Substitutions in a minibinder against a DUF6438 domain-containing protein

The target is a DUF6438 domain-containing protein from Sphingomonadaceae.

Target sequence: MKLRSIAAVLPLLAAGCAMQPGAAPDTPVPIEREAVTYSTAPCFGFCPVYSVTMTPEGEGVFTGQRHVAATGERRFSVDRATAARFIEHLGAVKPVAGDRRIEMGSPDCGVAPTDMPSIDVRWDANTGAAPQSLHLYLGCRSDEANRVRAVLEAAPALLPIDAFVGKR

Starting binder sequence: MREEYEEKFKSHKDFLDYMIERFEGNEEVIEEAMRLRLEFLDEADEDLKGKNGKEALKELYKMEREFLIKKLEELEQ

In silico complex, binder last:
Amino acid sequence: MKLRSIAAVLPLLAAGCAMQPGAAPDTPVPIEREAVTYSTAPCFGFCPVYSVTMTPEGEGVFTGQRHVAATGERRFSVDRATAARFIEHLGAVKPVAGDRRIEMGSPDCGVAPTDMPSIDVRWDANTGAAPQSLHLYLGCRSDEANRVRAVLEAAPALLPIDAFVGKR
Amino acid sequence: MREEYEEKFKSHKDFLDYMIERFEGNEEVIEEAMRLRLEFLDEADEDLKGKNGKEALKELYKMEREFLIKKLEELEQ
């Protein structure tokens, strides 16, 4: 009579692989628990190119790339109320799910001139939930694109980053 | 000089690419051109959203060509 113990060892070895990033966490808390990254894209000229990430705790990271007063990474802090105001403001254009692109050729872009910049927003739940994003080509001219543009263009003024961006 | 620039480029994008290079170090001209573009787009919003959208874009591009060519001629004198 022989008992085999190999099966017990096999599950133990596979357990290391099973703990991989396949975990799909439930994110119980909506917008307030998300870090938000606001980015500008290069334009056809001398537009400031930067991104800024804001956490709900009030920790900010500005990253300047081109045509900005501060190149590279600059860290800053705001109070929770300021962070919440910024995040909630951008929440007005957060897609219901997944990613949204308003760009030349999309139904909600309307007529668009060439050579305009773009703005991107990314929402990260920091819990492993899939991120969401919004892309707007600033040349788009429709009622919906105009509404989204107004929200996006007002967002930088809610943060103390004018000195990093510089003169426009 | 205007006639030369009008025939040189196949597209408005190619024209703008050229002018951005020519105004390197003279950012205020490009910034003014972008400001004028934005003002035009706001004033022409109803035309752009309607049947006249393509015609409004042609008018915008004509205005931009005239402005930038004039500025380049002033700079080169």
């Amino acid at each position: 009579m022989k008992l085999r113990s190999i099966a017990a060892v096999l599950p133990l070895l596979a357990a290391g692989c099973a703990m991989q990033p396949g975990a799909a966490p439930d994110t119980p808390v909506p917008i307030e628990r998300e870090a938000v990254t606001y980015s500008t894209a290069p334009c056809f000229g001398f537009c400031p190119v930067y991104s800024v990430t804001m956490t709900p705790e009030g920790e900010g990271v500005f990253t300047g790339q081109r045509h900005v007063a501060a190149t590279g990474e600059r860290r800053f802090s705001v109070d929770r109320a300021t962070a919440a105001r910024f995040i909630e403001h951008l929440g007005a254009v957060k897609p219901v799910a997944g990613d949204r692109r308003i760009e030349m050729g999309s139904p909600d872009c309307g007529v668009a001139p060439t050579d305009m910049p773009s703005i991107d927003v990314r929402w990260d739940a920091n819990t492993g939930a899939a991120p969401q994003s919004l892309h707007l080509y600033l040349g788009c001219r429709s009622d919906e694109a105009n509404r989204v543009r107004a929200v996006l263009e007002a967002a930088p003024a809610l943060l103390p980053i004018d000195a990093f961006v510089g003169k426009r | 000089m205007r006639e030369e620039y009008e025939e040189k480029f196949k597209s408005h994008k190619d024209f703008l690419d050229y002018m951005i290079e020519r105004f390197e170090g003279n950012e205020e001209v490009i910034e003014e051109a972008m400001r004028l573009r934005l003002e035009f787009l706001d004033e022409a919003d109803e035309d752009l959203k309607g049947k006249n959208g393509k015609e409004a874009l042609k008018e915008l591009y004509k205005m931009e060509r005239e402005f930038l060519i004039k500025k380049l001629e002033e700079l080169e004198q």

All the structures and binding outcomes here are computational predictions, and none has been measured.

Step 1 makes Lys54Glu and Leu68Phe in the binder's fourth helix, and the design ranks higher. Lys54 has no steady target contact, whereas Glu54 just brushes the target's Val111. Position 68 has no steady contact with either side chain. Elsewhere, binder Glu31 now packs against target Phe46, and binder Leu60 against target Pro113. The gain may come from this closer fit, though neither substitution can be credited alone. Both are carried forward.

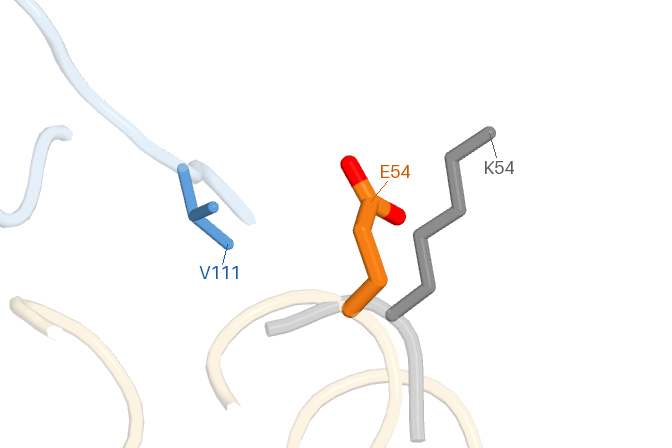
Lys54Glu near target Val111, with the old side chain gray, the new one orange and the target's residues blue. Throughout, dashed lines are the polar contacts of just the one model drawn; the description keeps to bonds found in a majority of the models.

Step 2 tries Ile20Glu with Asn26His and ranks far below the best design so far. The binder's Ile20, in the second helix, packs on the target's Phe44, while its Asn26 sits in a loop without a steady contact. Putting a charge against an aromatic ring could be costly, but the variant has no reliable predicted pose in which to check that.

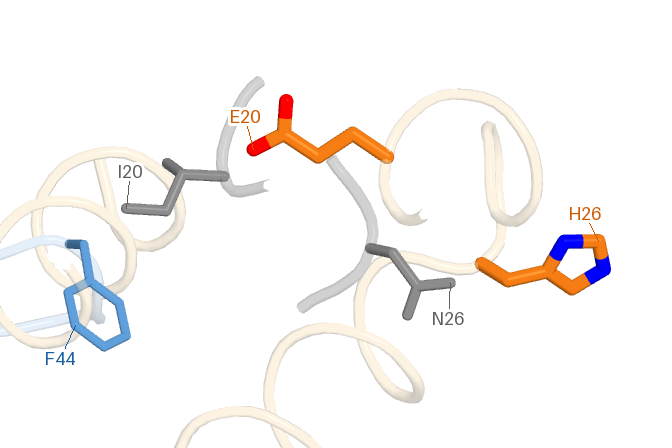
Asn26His and Ile20Glu with target Phe44, overlaid on the earlier pose.

Step 3 combines Ile20Glu, Glu31Tyr and Lys49Arg, which together are predicted to be very harmful. The original residues meet target Phe44, Phe46 and Ser142, respectively, and binder Lys49 also forms a salt bridge with target Asp143. Arginine preserves that positive charge, making it the mildest change chemically. With no dependable pose, however, the effects cannot be separated.

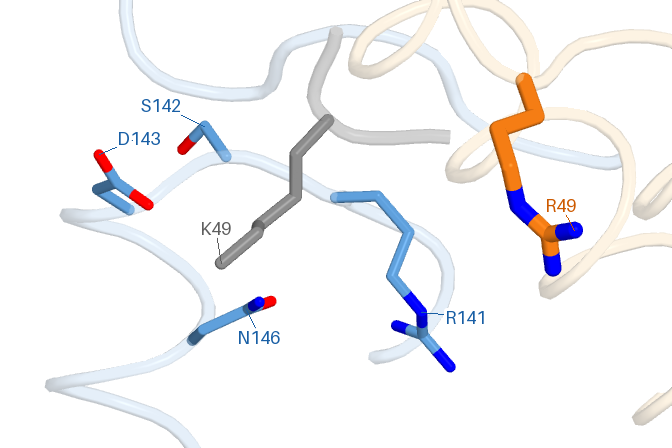
Lys49Arg with target Arg141, Ser142, Asp143 and Asn146, overlaid on the earlier pose.

In step 4, Glu31Tyr and Leu60Phe send the design far down the ranking. Binder Glu31, in the third helix, lies against target Phe46, and binder Leu60 against target Pro113. Aromatic rings often pair well with phenylalanine and proline, but they need room. Added bulk may be the trouble, although the variant cannot be placed with confidence.

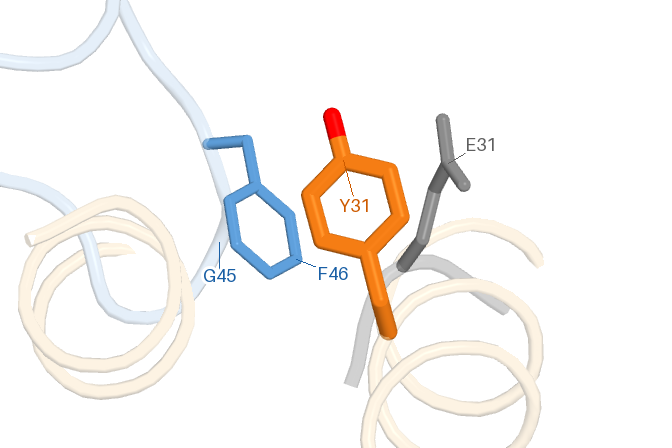
Glu31Tyr with target Gly45 and Phe46, overlaid on the earlier pose.

Step 5 introduces Glu27Leu, Arg37Asp and Lys49Asn, all in the third helix, and ranks much lower. Binder Glu27 packs on target Phe46. Binder Arg37 lies against target Phe44 and Met116 and hydrogen bonds to the backbone of Thr114 and Asp115. Aspartate is too short and oppositely charged to do the same job, while asparagine at 49 cannot keep the salt bridge to target Asp143. Either loss might explain why no trustworthy pose emerges.

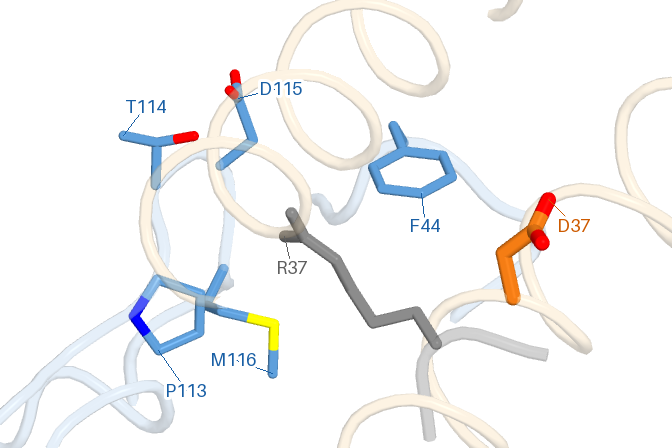
Arg37Asp with target Phe44 and the Pro113 to Met116 stretch, overlaid on the earlier pose.

Step 6 pairs Ile20Glu with Leu60Phe, and the predicted effect is severely harmful. This replaces the binder's aliphatic contacts with target Phe44 and Pro113, and the new binding geometry is uncertain. Each substitution has appeared with other partners but never alone, so the cost cannot be assigned to one.

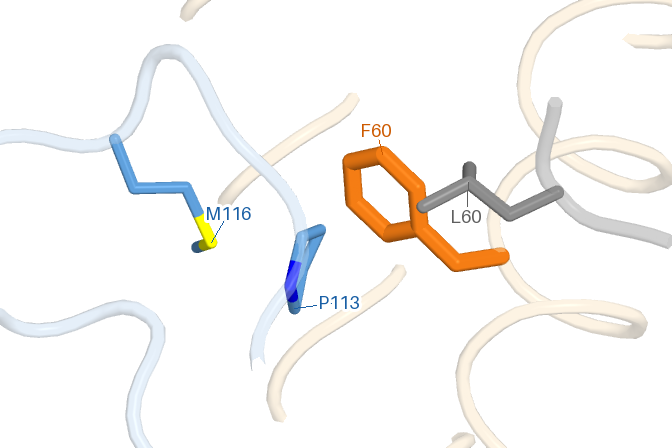
Leu60Phe beside target Pro113 and Met116.

Step 7, with Glu27Trp, Glu54Pro and Leu57Val, ranks far lower. Binder Leu57 spans the target's Val111, Ala112 and Pro113, and the shorter valine may not cover that nonpolar stretch. Proline at 54 could disturb the start of the same helix, while tryptophan at 27 adds a large ring near target Phe46. These remain guesses, since the model settles on no convincing pose.

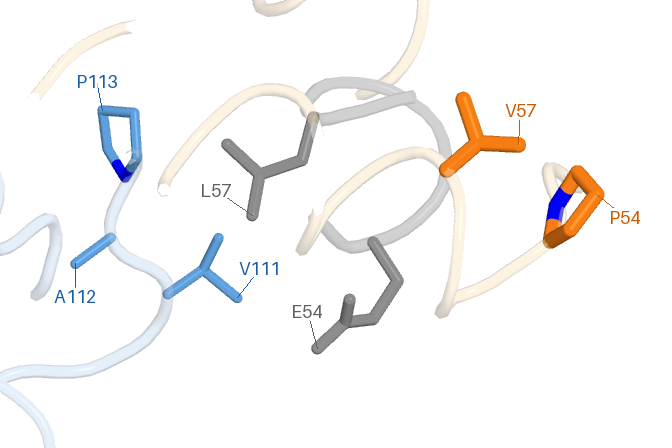
Leu57Val and Glu54Pro with target Val111, Ala112 and Pro113, overlaid on the earlier pose.

Step 8 brings in Glu27Ile, Arg37Leu and Leu48Trp, a set predicted to do considerable harm. Leucine at 37 keeps some of arginine's nonpolar character, but its side chain cannot hydrogen bond to the target backbone. Isoleucine changes the contact with target Phe46, and tryptophan greatly enlarges the residue resting on target Arg141. The placement is unreliable, and extra hydrophobicity apparently does not make up for what is lost.

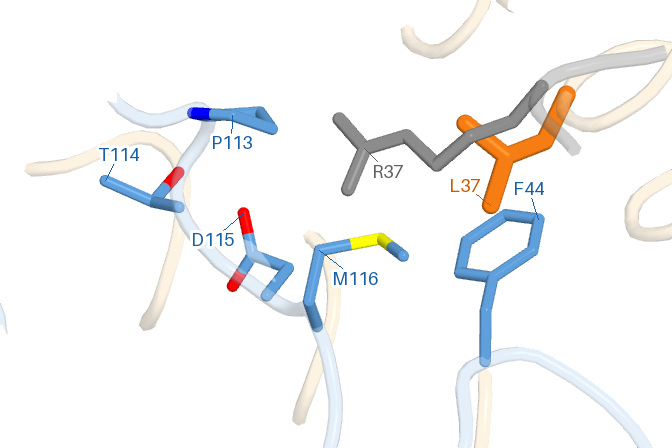
Arg37Leu beside target Phe44 and the Pro113 to Met116 stretch.

In step 9, Leu16Met and Leu48Phe rank far beneath the best design so far. The binder's Leu16 packs against target Asp115, and its Leu48 against target Arg141. Both replacements stay hydrophobic, yet no credible pose is found. The contacts do not explain so large a drop.

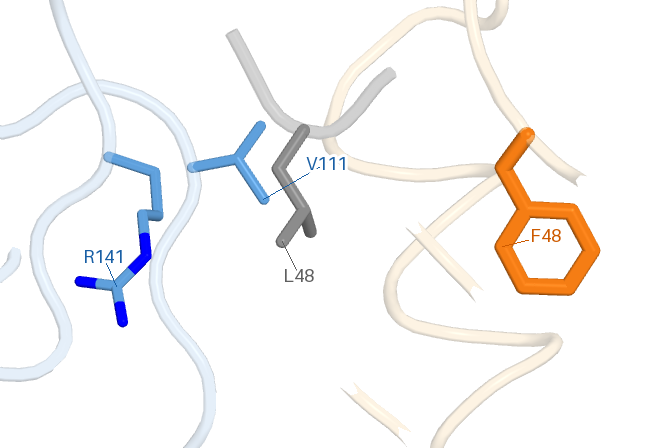
Leu48Phe with target Val111 and Arg141, overlaid on the earlier pose.

Step 10 makes Arg37Gly and Leu57Ala, and the ranking falls steeply. Glycine removes the side chain that bonds to the backbone of target Thr114 and Asp115, and it also tends to destabilize helices. Alanine strips away most of the surface that covers target Val111 to Pro113. The binder probably loses its hold on both parts of this loop, consistent with the lack of a well-defined pose.

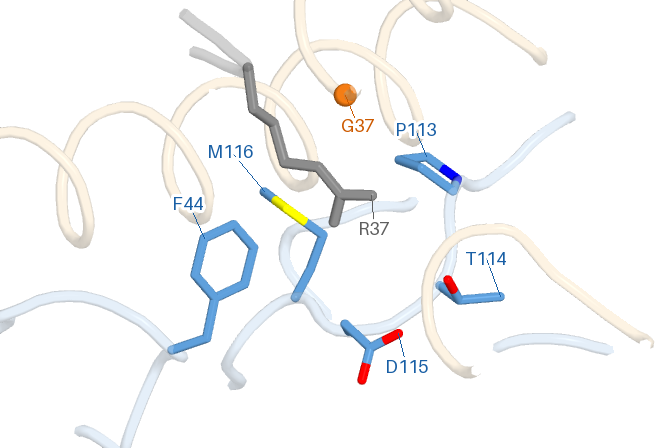
Arg37Gly with target Phe44 and the Pro113 to Met116 stretch, overlaid on the earlier pose.

Step 11 combines Asp14Glu, Leu38Asp and Lys49Arg, and is predicted to be helpful. Binder position 14 has no steady contact before or after, and position 38 gives up a faint touch on target Met116. Arg49 keeps lysine's contact with target Ser142 and salt bridge to Asp143, and now also packs on Arg141 and Asn146. Elsewhere, binder Met34 trades target Cys43 for Gly45, and binder Leu57 loses target Val111.

Arginine's longer reach and broad, flat tip plausibly contribute, though it is not isolated here and was also part of the poor step 3 combination. All three substitutions join the best design so far.

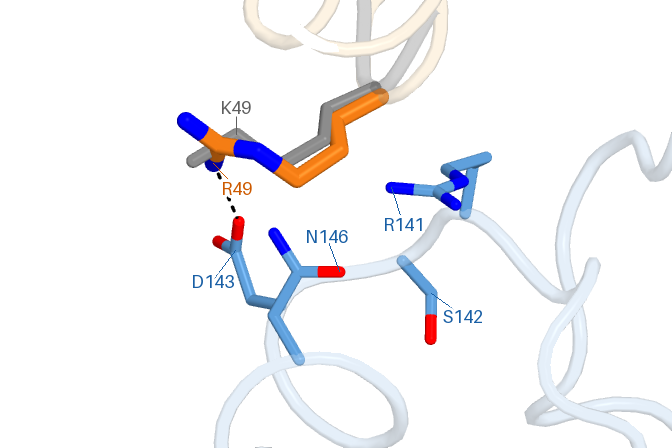
Lys49Arg beside target Arg141, Ser142, Asp143 and Asn146.

Step 12 tests Ile20Glu with Leu48Phe, which prove harmless in the prediction, ranking about level. Binder Glu20 still packs on target Phe44 and adds a hydrogen bond to the backbone of Gly45. Binder Phe48 meets target Val111 and Arg141, as leucine does. Binder Ile30 and Phe68 gain contact with target Phe44 while binder Arg37 loses it. Binder Leu57 swaps target Ala112 for Val111, and the salt bridge from binder Asp45 to target Arg141 disappears.

The gains and losses seem to cancel, and neither substitution is kept. Both appeared in much poorer variants earlier, so their effects probably depend on the rest of the binder.

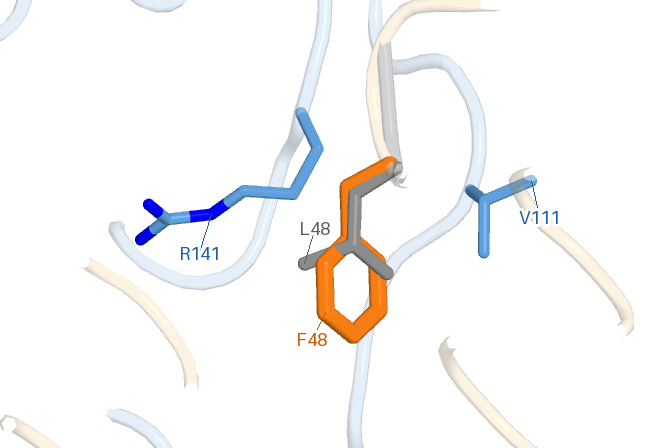
Leu48Phe beside target Val111 and Arg141.

With Leu16Arg, Glu27Trp and Glu54Gly, step 13 ranks much lower. Arginine at 16 might in principle pair with target Asp115, but it replaces a leucine that packs there and may also support the binder's fold. Glycine removes the side chain now resting on target Val111, and tryptophan may crowd target Phe46. The pose is too uncertain to distinguish these possibilities.

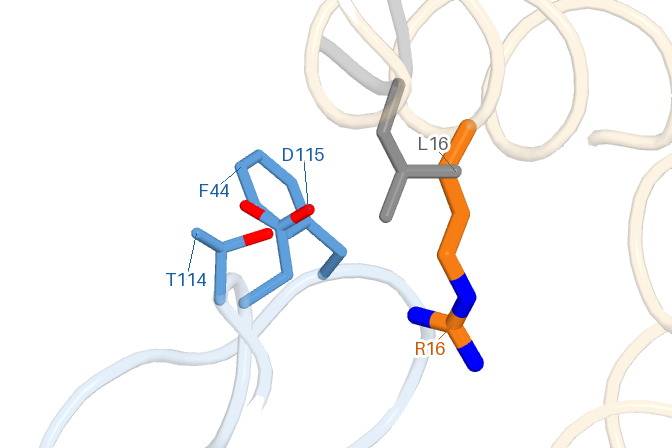
Leu16Arg beside target Phe44, Thr114 and Asp115.

Step 14 makes Lys13Pro, Leu16Arg and Gly53Leu, with a strongly harmful predicted result. Binder Lys13 packs on target Thr114 and forms a salt bridge with Asp115. Proline removes that charge and may distort the second helix, which arginine at 16 evidently does not rescue. Leucine also adds bulk where binder Gly53 grazes target Val111. No reliable pose remains.

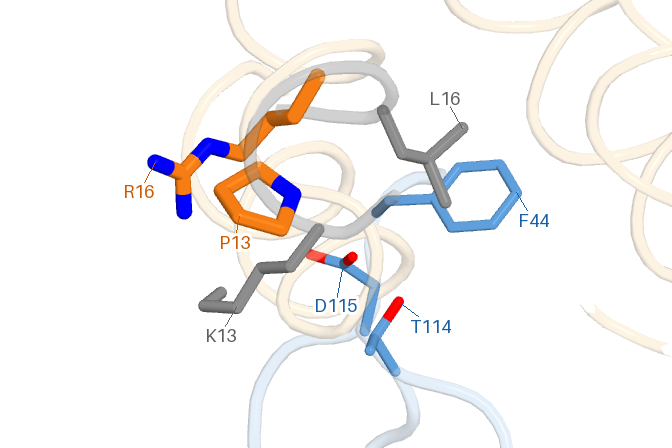
Leu16Arg and Lys13Pro with target Phe44, Thr114 and Asp115, overlaid on the earlier pose.

Step 15 applies Glu31Tyr and Leu60Phe to the updated design, and it ranks far lower. This time the contacts can be read. Binder Tyr31 still packs on target Phe46, but Phe60 has no steady target contact, where leucine reached Pro113. Binder Lys13 also loses target Thr114, while binder Leu41 gains target Arg141. A poorer fit along the Pro113 loop is a reasonable inference, though these modest shifts do not fully explain the drop.

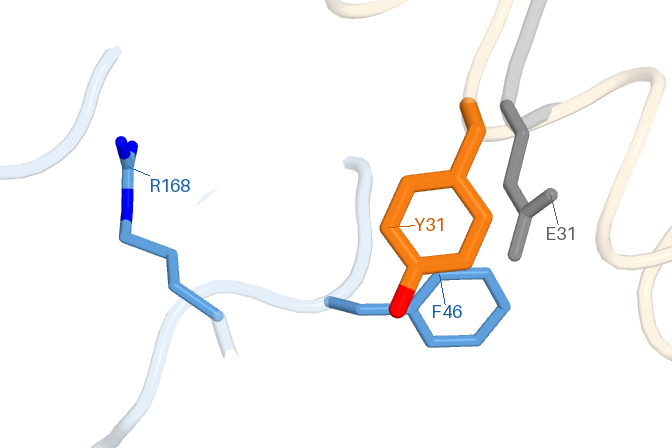
Glu31Tyr beside target Phe46 and Arg168.

Step 16 tries Asp17Asn, Leu48Ile and Arg49His, and the set is predicted to be very harmful. Asparagine removes a like-charge pairing between binder Asp17 and target Asp115, which ought to be favorable. However, isoleucine changes the shape presented to target Val111 and Arg141. Histidine, shorter than arginine and mostly neutral, is unlikely to keep the salt bridge to target Asp143. These costs may dominate, but no firm pose is available to confirm it.

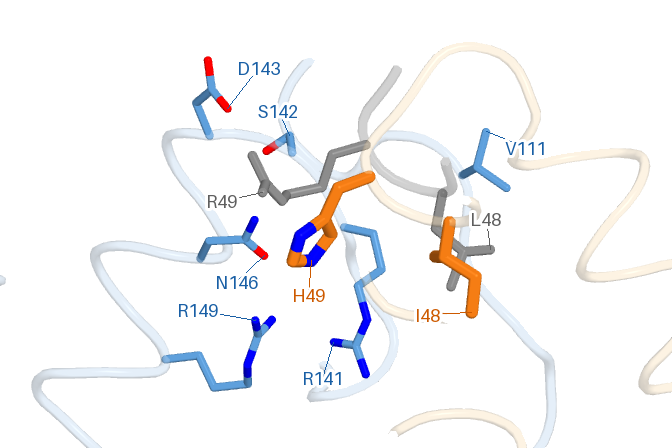
Arg49His and Leu48Ile beside target Val111, Arg141, Ser142, Asp143, Asn146 and Arg149.

The best design overall comes from step 11 and carries Asp14Glu, Leu38Asp, Lys49Arg, Lys54Glu and Leu68Phe. It ranks far above the start, with a confidently predicted interface.

Final binder sequence: MREEYEEKFKSHKEFLDYMIERFEGNEEVIEEAMRLRDEFLDEADEDLRGKNGEEALKELYKMEREFFIKKLEELEQ

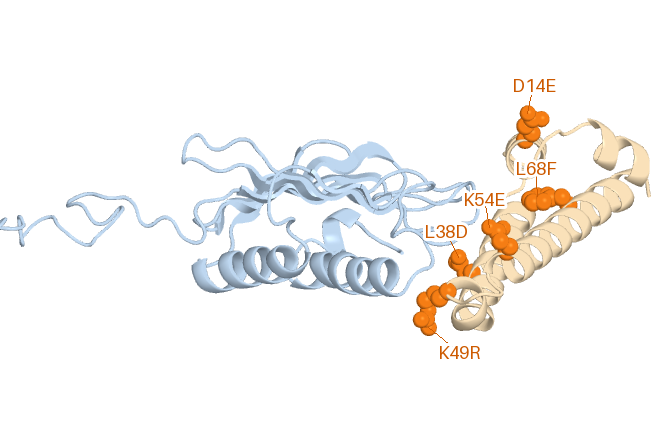
The final complex, with the target pale blue, the binder pale orange and the side chains that differ from the start as orange spheres.

The predictions favor a binder that covers the target's nonpolar loop surfaces and supplies well-placed polar partners. Along the target's Val111 to Met116 loop, that means leucines at binder positions 16, 41, 48, 57 and 60, with Glu54 at the edge. Binder Arg37 and Tyr61 hydrogen bond to the backbone of target Thr114, and binder Lys13 pairs with target Asp115. The target's Phe44 to Phe46 patch takes binder Ile20, Ile30 and Met34, along with Glu27 and Glu31. Around target Arg141 to Asn146, the favored arrangement is a long positive side chain at binder 49, arginine in the best design, plus binder Asp45 bonding to target Arg141 and Asn146.

The predictions argue against combinations that replace the binder's Arg37, shorten Leu57, remove the charge at 49, put proline or glycine into the contacting helices, or add aromatic bulk at 27, 31 or 60. Glu20 with Phe48 is tolerated in one setting but brings no gain. Since every step changes several residues, these preferences are firmer for the combinations than for any single position.